# A helical minibinder at a tyrosine loop of a nucleotidyltransferase domain

A tyrosine in a loop marks the middle of the site considered here, on a nucleotidyltransferase domain-containing protein from a Planctomycetota bacterium. To one side lies a group of acidic residues, and to the other a helical stretch bearing histidine, valine, proline and phenylalanine. The binder is a 67-residue design with two helices.

Target sequence: MNPDPASLEIARSFVRRAASDVRVVEGYLFGSRARGAATEESDFDILLVSPDFEGVKPHKRPVPLFRHWDYSVSGLDLLCFTPEEFSRSRGMLSIVADVLPTAVPLHP

Starting binder sequence: NSEISESEEEELERIMIEELKKEQKLRYEQKKLLKKKNLSKKDEKEKEEIIKELEEVHEKMLELAQQ

This is the structural model for those sequences.
């Protein structure tokens, strides 16, 4: 299943703005919008990989990026990994391994 | 560099967690309105208020994270 074009463009625009603040190495849309199963009220689920998250507690990593999101659209769930964490998580039982098979790459 | 004590850091973290909880409640309420097919004038006003409150929560979270 493919995401609708509007969801994809909204997600890509967010990643482009976020890239002004952190070095985005990889980005992915996941969840219902990536699977083409979303409704208008569905959250956007986005995963970002950046070395700039090193040394930052996981719950604080998304905080500076929220200003780039337009909450009149819907909610955002943002997962933020360092490259090492992302690589390690892909090789084990994890949320990353669970969502990547249906995730859609987002290019900055 | 501002040096803050361990108890001050714990308090800032506690406040951040409370803001995260408030954000989740606001997003839940937003979803209920987004599911409605017909919004009343009261609903439209509530929708706008929720967006403003979300923006305020995120500004507070950013302020806390910069401590």
């Amino acid at each position: 299943m493919n995401p609708d074009p509007a969801s994809l463009e909204i997600a890509r625009s967010f990643v482009r703005r976020a890239a002004s603040d952190v070095r985005v190495v990889e980005g992915y849309l996941f969840g219902s919008r990536a699977r083409g199963a979303a409704t208008e009220e569905s959250d956007f689920d986005i995963l970002l990989v950046s070395p700039d998250f090193e040394g930052v507690k996981p719950h604080k990593r998304p905080v500076p990026l929220f200003r780039h999101w337009d909450y009149s659209v819907s909610g955002l769930d943002l997962l933020c990994f360092t490259p090492e964490e992302f690589s390690r998580s892909r090789g084990m039982l994890s949320i990353v391994a669970d969502v990547l098979p249906t995730a859609v790459p987002l290019h900055p | 560099n501002s040096e803050i004590s361990e108890s001050e850091e714990e308090e800032l973290e506690r406040i951040m967690i409370e803001e995260l909880k408030k954000e989740q409640k606001l997003r839940y309420e937003q979803k209920k309105l987004l599911k409605k097919k017909n919004l009343s004038k009261k609903d439209e006003k509530e929708k706008e208020e929720i967006i403003k409150e979300l923006e305020e929560v995120h500004e507070k979270m950013l302020e806390l994270a910069q401590q």

All structures and effects on binding described here are computed predictions, not measurements. Each round makes one mutation in the binder and is compared with the best design so far, initially the starting sequence.

## Around the target's Tyr71 loop

Round 1 introduces Lys47Phe in helix 2, and predicted binding is reduced. The binder's Lys47 has no stable contact with the target, and the phenylalanine variant cannot be placed reliably, so contacts do not explain the loss.

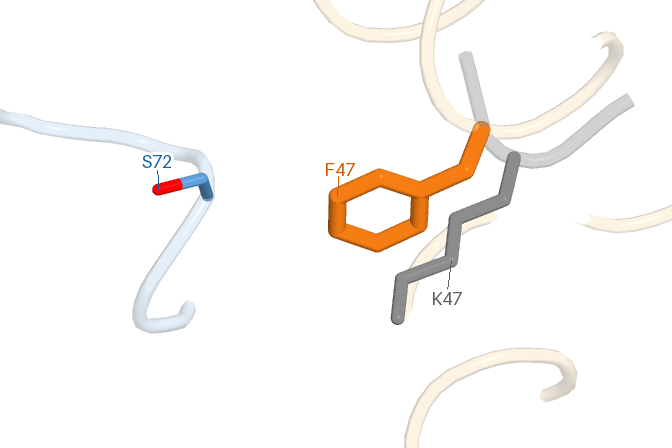
Lys47Phe near the target's Ser72, with the old side chain in gray, the new one in orange and target residues in blue, as in all close-ups. In every panel, a dashed line is a polar contact in that particular model; the description keeps to bonds found in a majority of the models.

In round 2, Gln30Lys in helix 1 gives a poorer predicted binder. The glutamine hydrogen-bonds to the backbone of the target's Tyr71, whereas the variant has no dependable bound structure. A neutral amide can both donate and accept hydrogen bonds, and may suit this backbone better than a longer, charged donor.

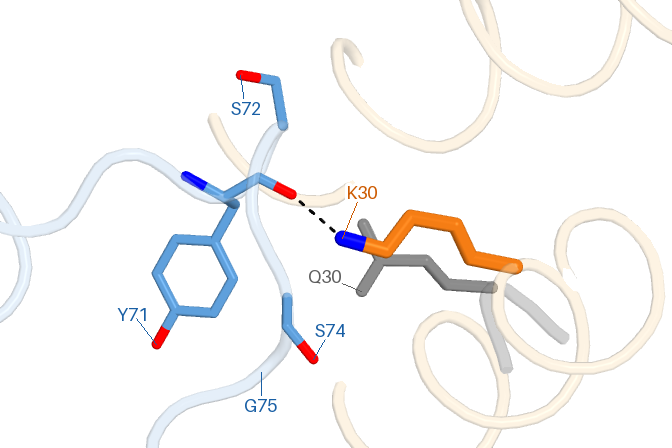
Gln30Lys with target residues Tyr71, Ser72, Ser74 and Gly75.

Predicted affinity decreases with Glu23Gln, the helix 1 mutation of round 3. The glutamate only grazes the target's Tyr71, yet replacing its carboxylate with an amide of similar size leaves the binding mode uncertain.

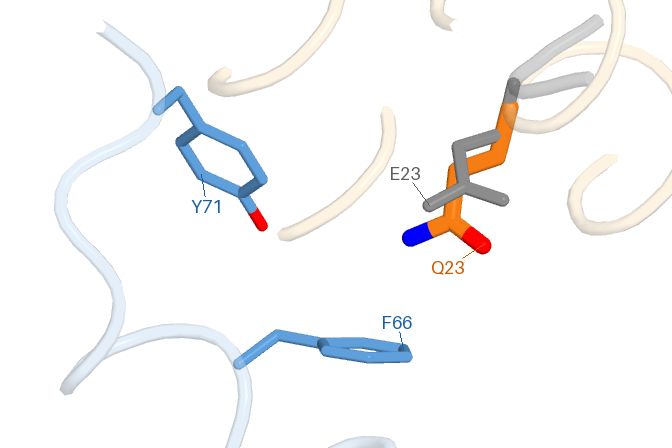
Glu23Gln with the target's Phe66 and Tyr71.

## From the target's Val63 to Tyr71

Leu62Asp, in round 4, is predicted to impair binding severely. This helix 2 leucine rests against the target's Val63 and Pro64, and no reliable complex emerges with aspartate. A short, charged side chain is probably a poor partner for these nonpolar residues, which cannot compensate it for lost water.

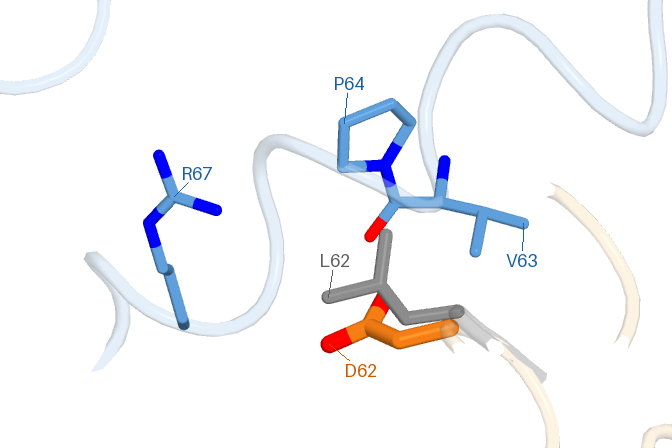
Leu62Asp, overlaid on the earlier design's pose, with the target's Val63, Pro64 and Arg67.

Round 5 makes Glu23Phe, and predicted affinity decreases sharply. An aromatic ring might in principle extend the glutamate's marginal contact with the target's Tyr71, but the variant settles into no convincing arrangement.

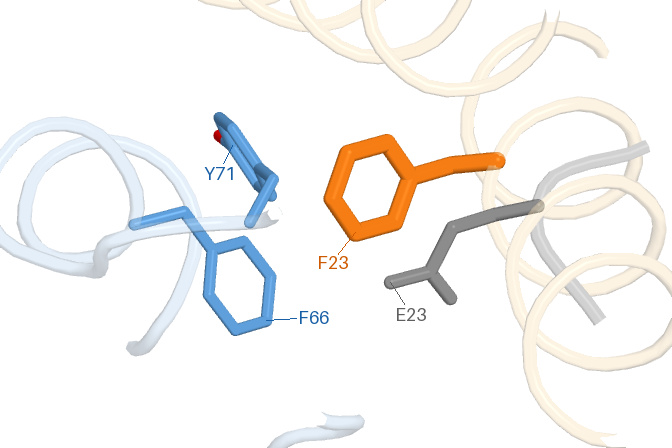
Glu23Phe with the target's Phe66 and Tyr71.

With Glu23Asn in round 6, predicted binding is reduced. Asparagine is shorter, neutral and less favorable in a helix, and no trustworthy contact replaces the glutamate's light touch on the target's Tyr71.

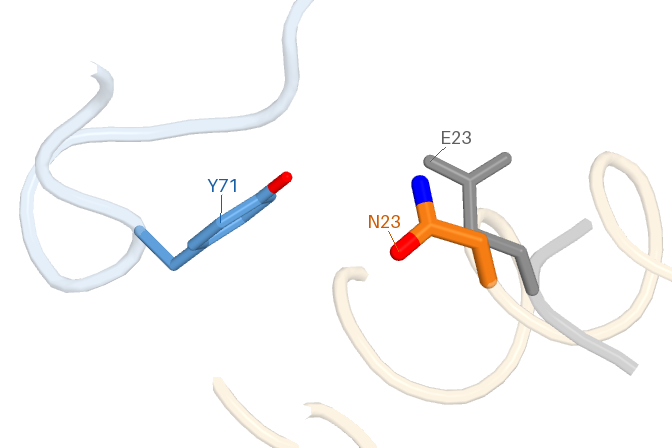
Glu23Asn beside the target's Tyr71.

Round 7's Glu23Lys is a poorer predicted binder, again without a well-defined complex. All four replacements at binder position 23 remove a negative charge, which suggests that the charge matters. The glutamate's faint contact with the target's Tyr71 does not reveal why.

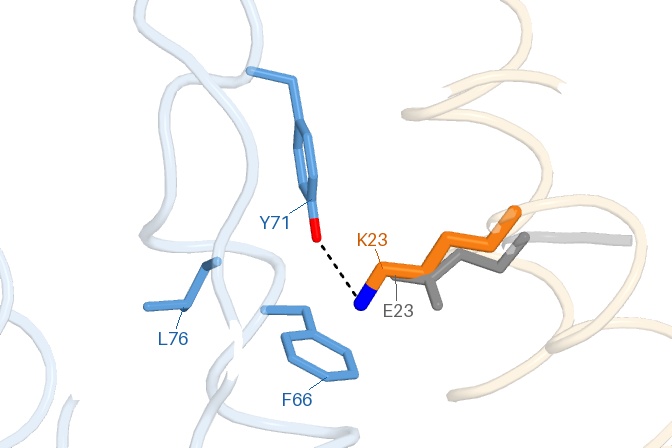
Glu23Lys with the target's Phe66, Tyr71 and Leu76.

In round 8, Met61Arg in helix 2 greatly reduces predicted binding. Methionine lies against the target's Val63 and Phe66, while the arginine variant's placement is unresolved. As at neighboring position 62, the likely cause is a charge introduced against a hydrophobic patch.

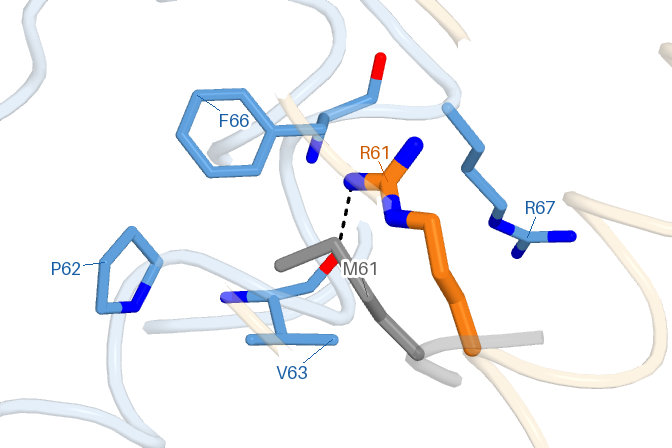
Met61Arg with the target's Pro62, Val63, Phe66 and Arg67.

## The target's Asp43 and Asp77

Round 9 tests Arg27Ala in helix 1, which yields a much poorer predicted binder. The arginine forms salt bridges with the target's Asp43 and Asp77, lies against Gly75 and hydrogen-bonds to the backbone of Leu76. Alanine has neither the reach nor the charge for this network, which plausibly explains why the variant cannot be positioned with confidence.

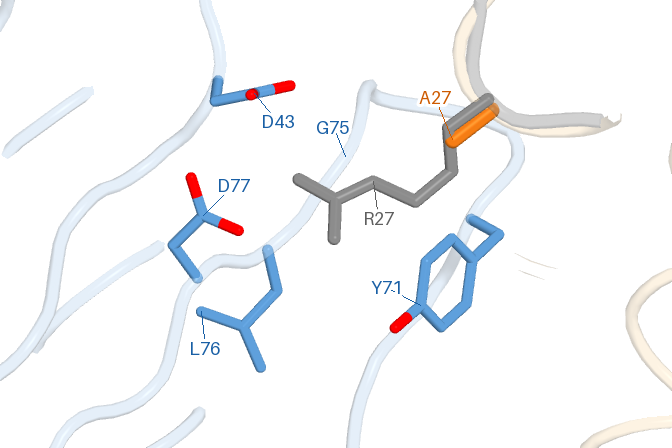
Arg27Ala, overlaid on the earlier design's pose, with the target's Asp43, Tyr71, Gly75, Leu76 and Asp77.

## Helix 2 against the target's Phe66, Tyr71 and Ser72

Predicted affinity decreases steeply with His58Met in round 10. The histidine sits against two target aromatics, Phe66 and Tyr71, and methionine gives no reliable bound model. A flat, partly polar ring appears to offer something here that a flexible nonpolar chain does not.

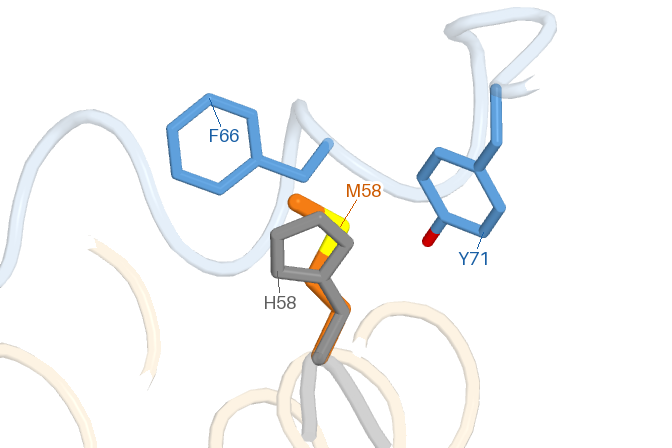
His58Met with the target's Phe66 and Tyr71.

Ile51Gln, in round 11, is predicted to impair binding. The isoleucine is in contact with the target's Ser72. Although glutamine could in principle hydrogen-bond to a serine, the variant's position on the target is uncertain.

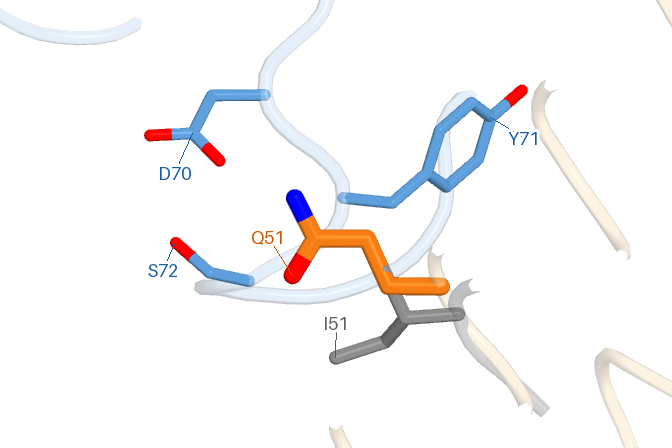
Ile51Gln with the target's Asp70, Tyr71 and Ser72.

In round 12, Ile51Ser also gives a poorer predicted binder with no dependable placement. Since both a long and a short polar residue lose ground, the contact with the target's Ser72 probably benefits from isoleucine's nonpolar bulk. The starting sequence remains the best design so far.

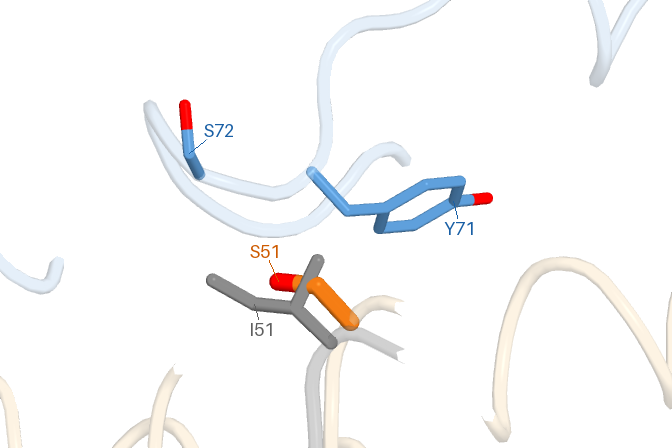
Ile51Ser with the target's Tyr71 and Ser72.

## The target's His59 to Pro64

Round 13 introduces Leu20Met in helix 1, and predicted binding is improved. Leucine only brushes the target's His59, whereas methionine packs against it. The longer, unbranched side chain presumably reaches the ring more easily while staying nonpolar. Met20 is carried forward in the best design so far.

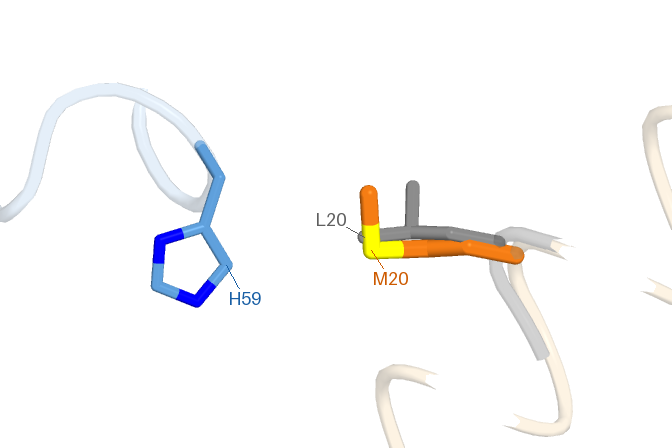
Leu20Met beside the target's His59.

With Leu62Ile in round 14, predicted affinity decreases. Isoleucine keeps the contact with the target's Val63 but exchanges Pro64 for Arg67, while the binder's Met61 picks up a contact with the target's Phe66. Together with the aspartate result, this suggests that position 62 needs leucine's shape as well as its hydrophobicity. Leucine stays.

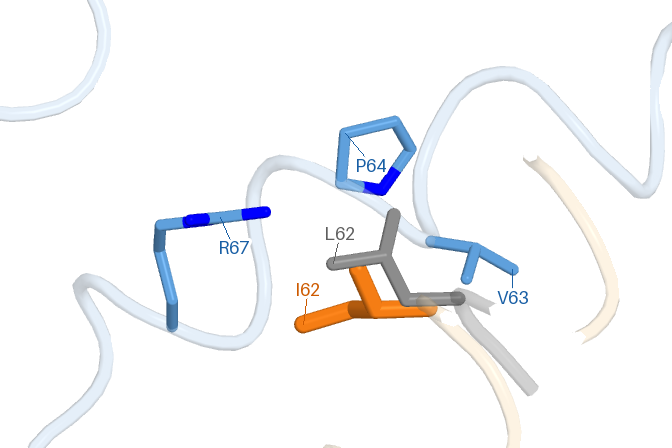
Leu62Ile with the target's Val63, Pro64 and Arg67.

## The target's Tyr71 loop and the surrounding binder surface

Glu55Lys in helix 2, the mutation of round 15, gives a much better predicted binder. The glutamate has no lasting target contact, but lysine lies against the target's Tyr71. Elsewhere, the binder's Glu13 gains a salt bridge with the target's Lys60. Lysine's long aliphatic stem suits an aromatic ring, and its charge may help, although the gain cannot be apportioned between the two new contacts. Lys55 joins Met20 in the best design so far.

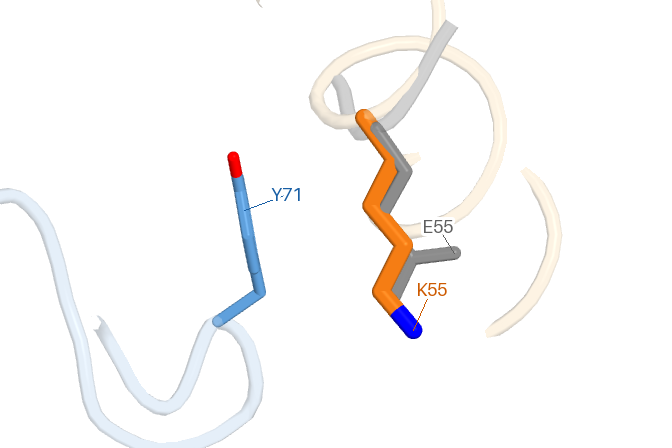
Glu55Lys beside the target's Tyr71.

In round 16, Lys47Ala strongly reduces predicted binding. Neither residue contacts the target consistently, but the binder's Leu54 loses its packing against the target's Tyr71. With phenylalanine also unfavorable here, the lysine may act indirectly, through its charge or the positioning of helix 2, and it is retained.

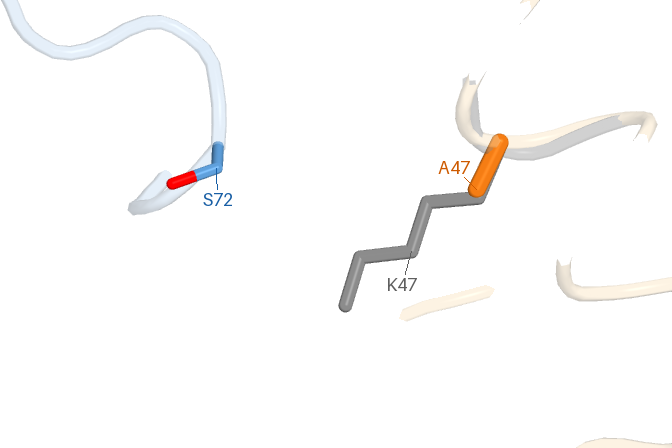
Lys47Ala near the target's Ser72.

Predicted binding is essentially unchanged by Lys21Glu in round 17. Neither side chain at this helix 1 position engages the target, consistent with the tolerance of a charge reversal. The mutation is not kept.

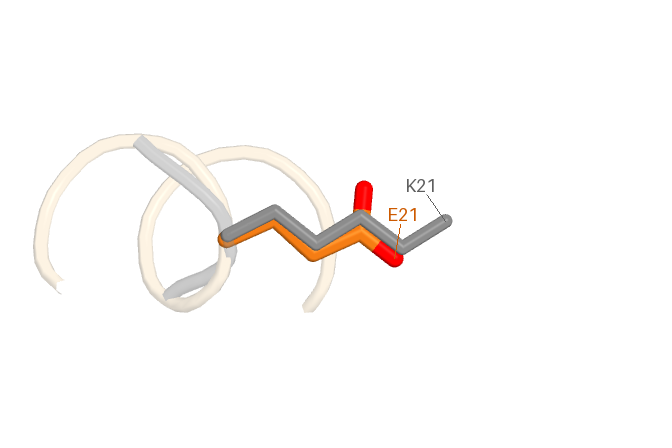
Lys21Glu, with no target residue near enough to be drawn.

Round 18 makes Leu64Ile in helix 2, and predicted affinity stays about the same. In contrast to position 62, neither isomer makes a stable target contact here, so their different branching probably matters little. Leucine is retained.

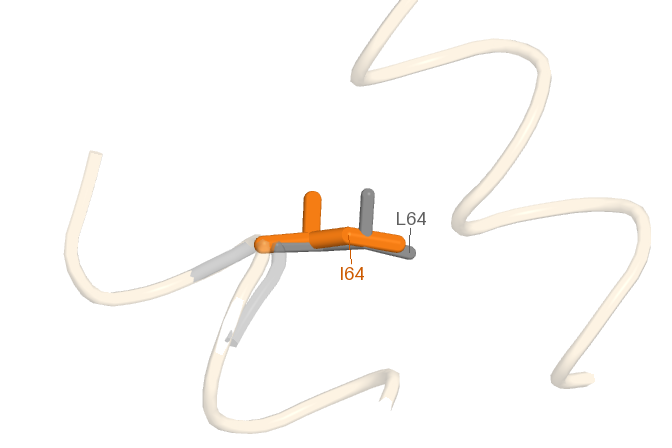
Leu64Ile, with no target residue within drawing range.

## The assembled interface

The best design overall carries Leu20Met and Glu55Lys. It is a much better predicted binder than the starting design, and its interface is modelled with confidence.

Final binder sequence: NSEISESEEEELERIMIEEMKKEQKLRYEQKKLLKKKNLSKKDEKEKEEIIKELKEVHEKMLELAQQ

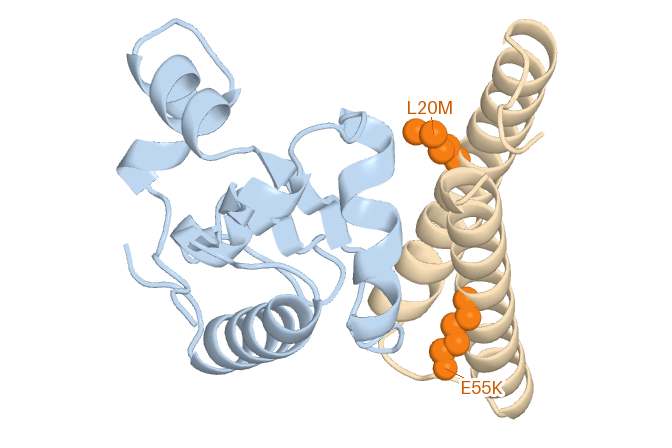
The final complex, with the target in pale blue, the binder in pale orange and the side chains that differ from the start as orange spheres.

The predictions favor a binder that surrounds the target's Tyr71. Binder residues Ile51, Leu54, Lys55 and His58 pack against it, His58 also hydrogen-bonds to it, and Gln30 bonds to its backbone. The preferred side chains are an amide at position 30, a bulky nonpolar residue at 51, lysine over glutamate at 55 and histidine over methionine at 58.

The target's acidic residues are best met by long, positive side chains. The binder's Arg27 bridges the target's Asp43 and Asp77, supported by its Lys31 at Asp43. The binder's Leu34 and Lys35 rest against the target's Glu41, although positions 31, 34 and 35 are not varied here.

On the other side, the target's Val63 and Pro64 favor nonpolar partners, namely Met61 and Leu62. The binder's Glu9 and Glu13 both pair with the target's Lys57, and Glu13 also engages His59 and Lys60. Methionine is preferred to leucine at binder position 20, though its contact with the target's His59 is not evident in the final model.

The predictions argue against shortening Arg27, placing charge at 61 or 62, putting isoleucine at 62, or making position 51 polar. They also favor keeping Glu23 and Lys47, which matter despite having little or no direct contact with the target.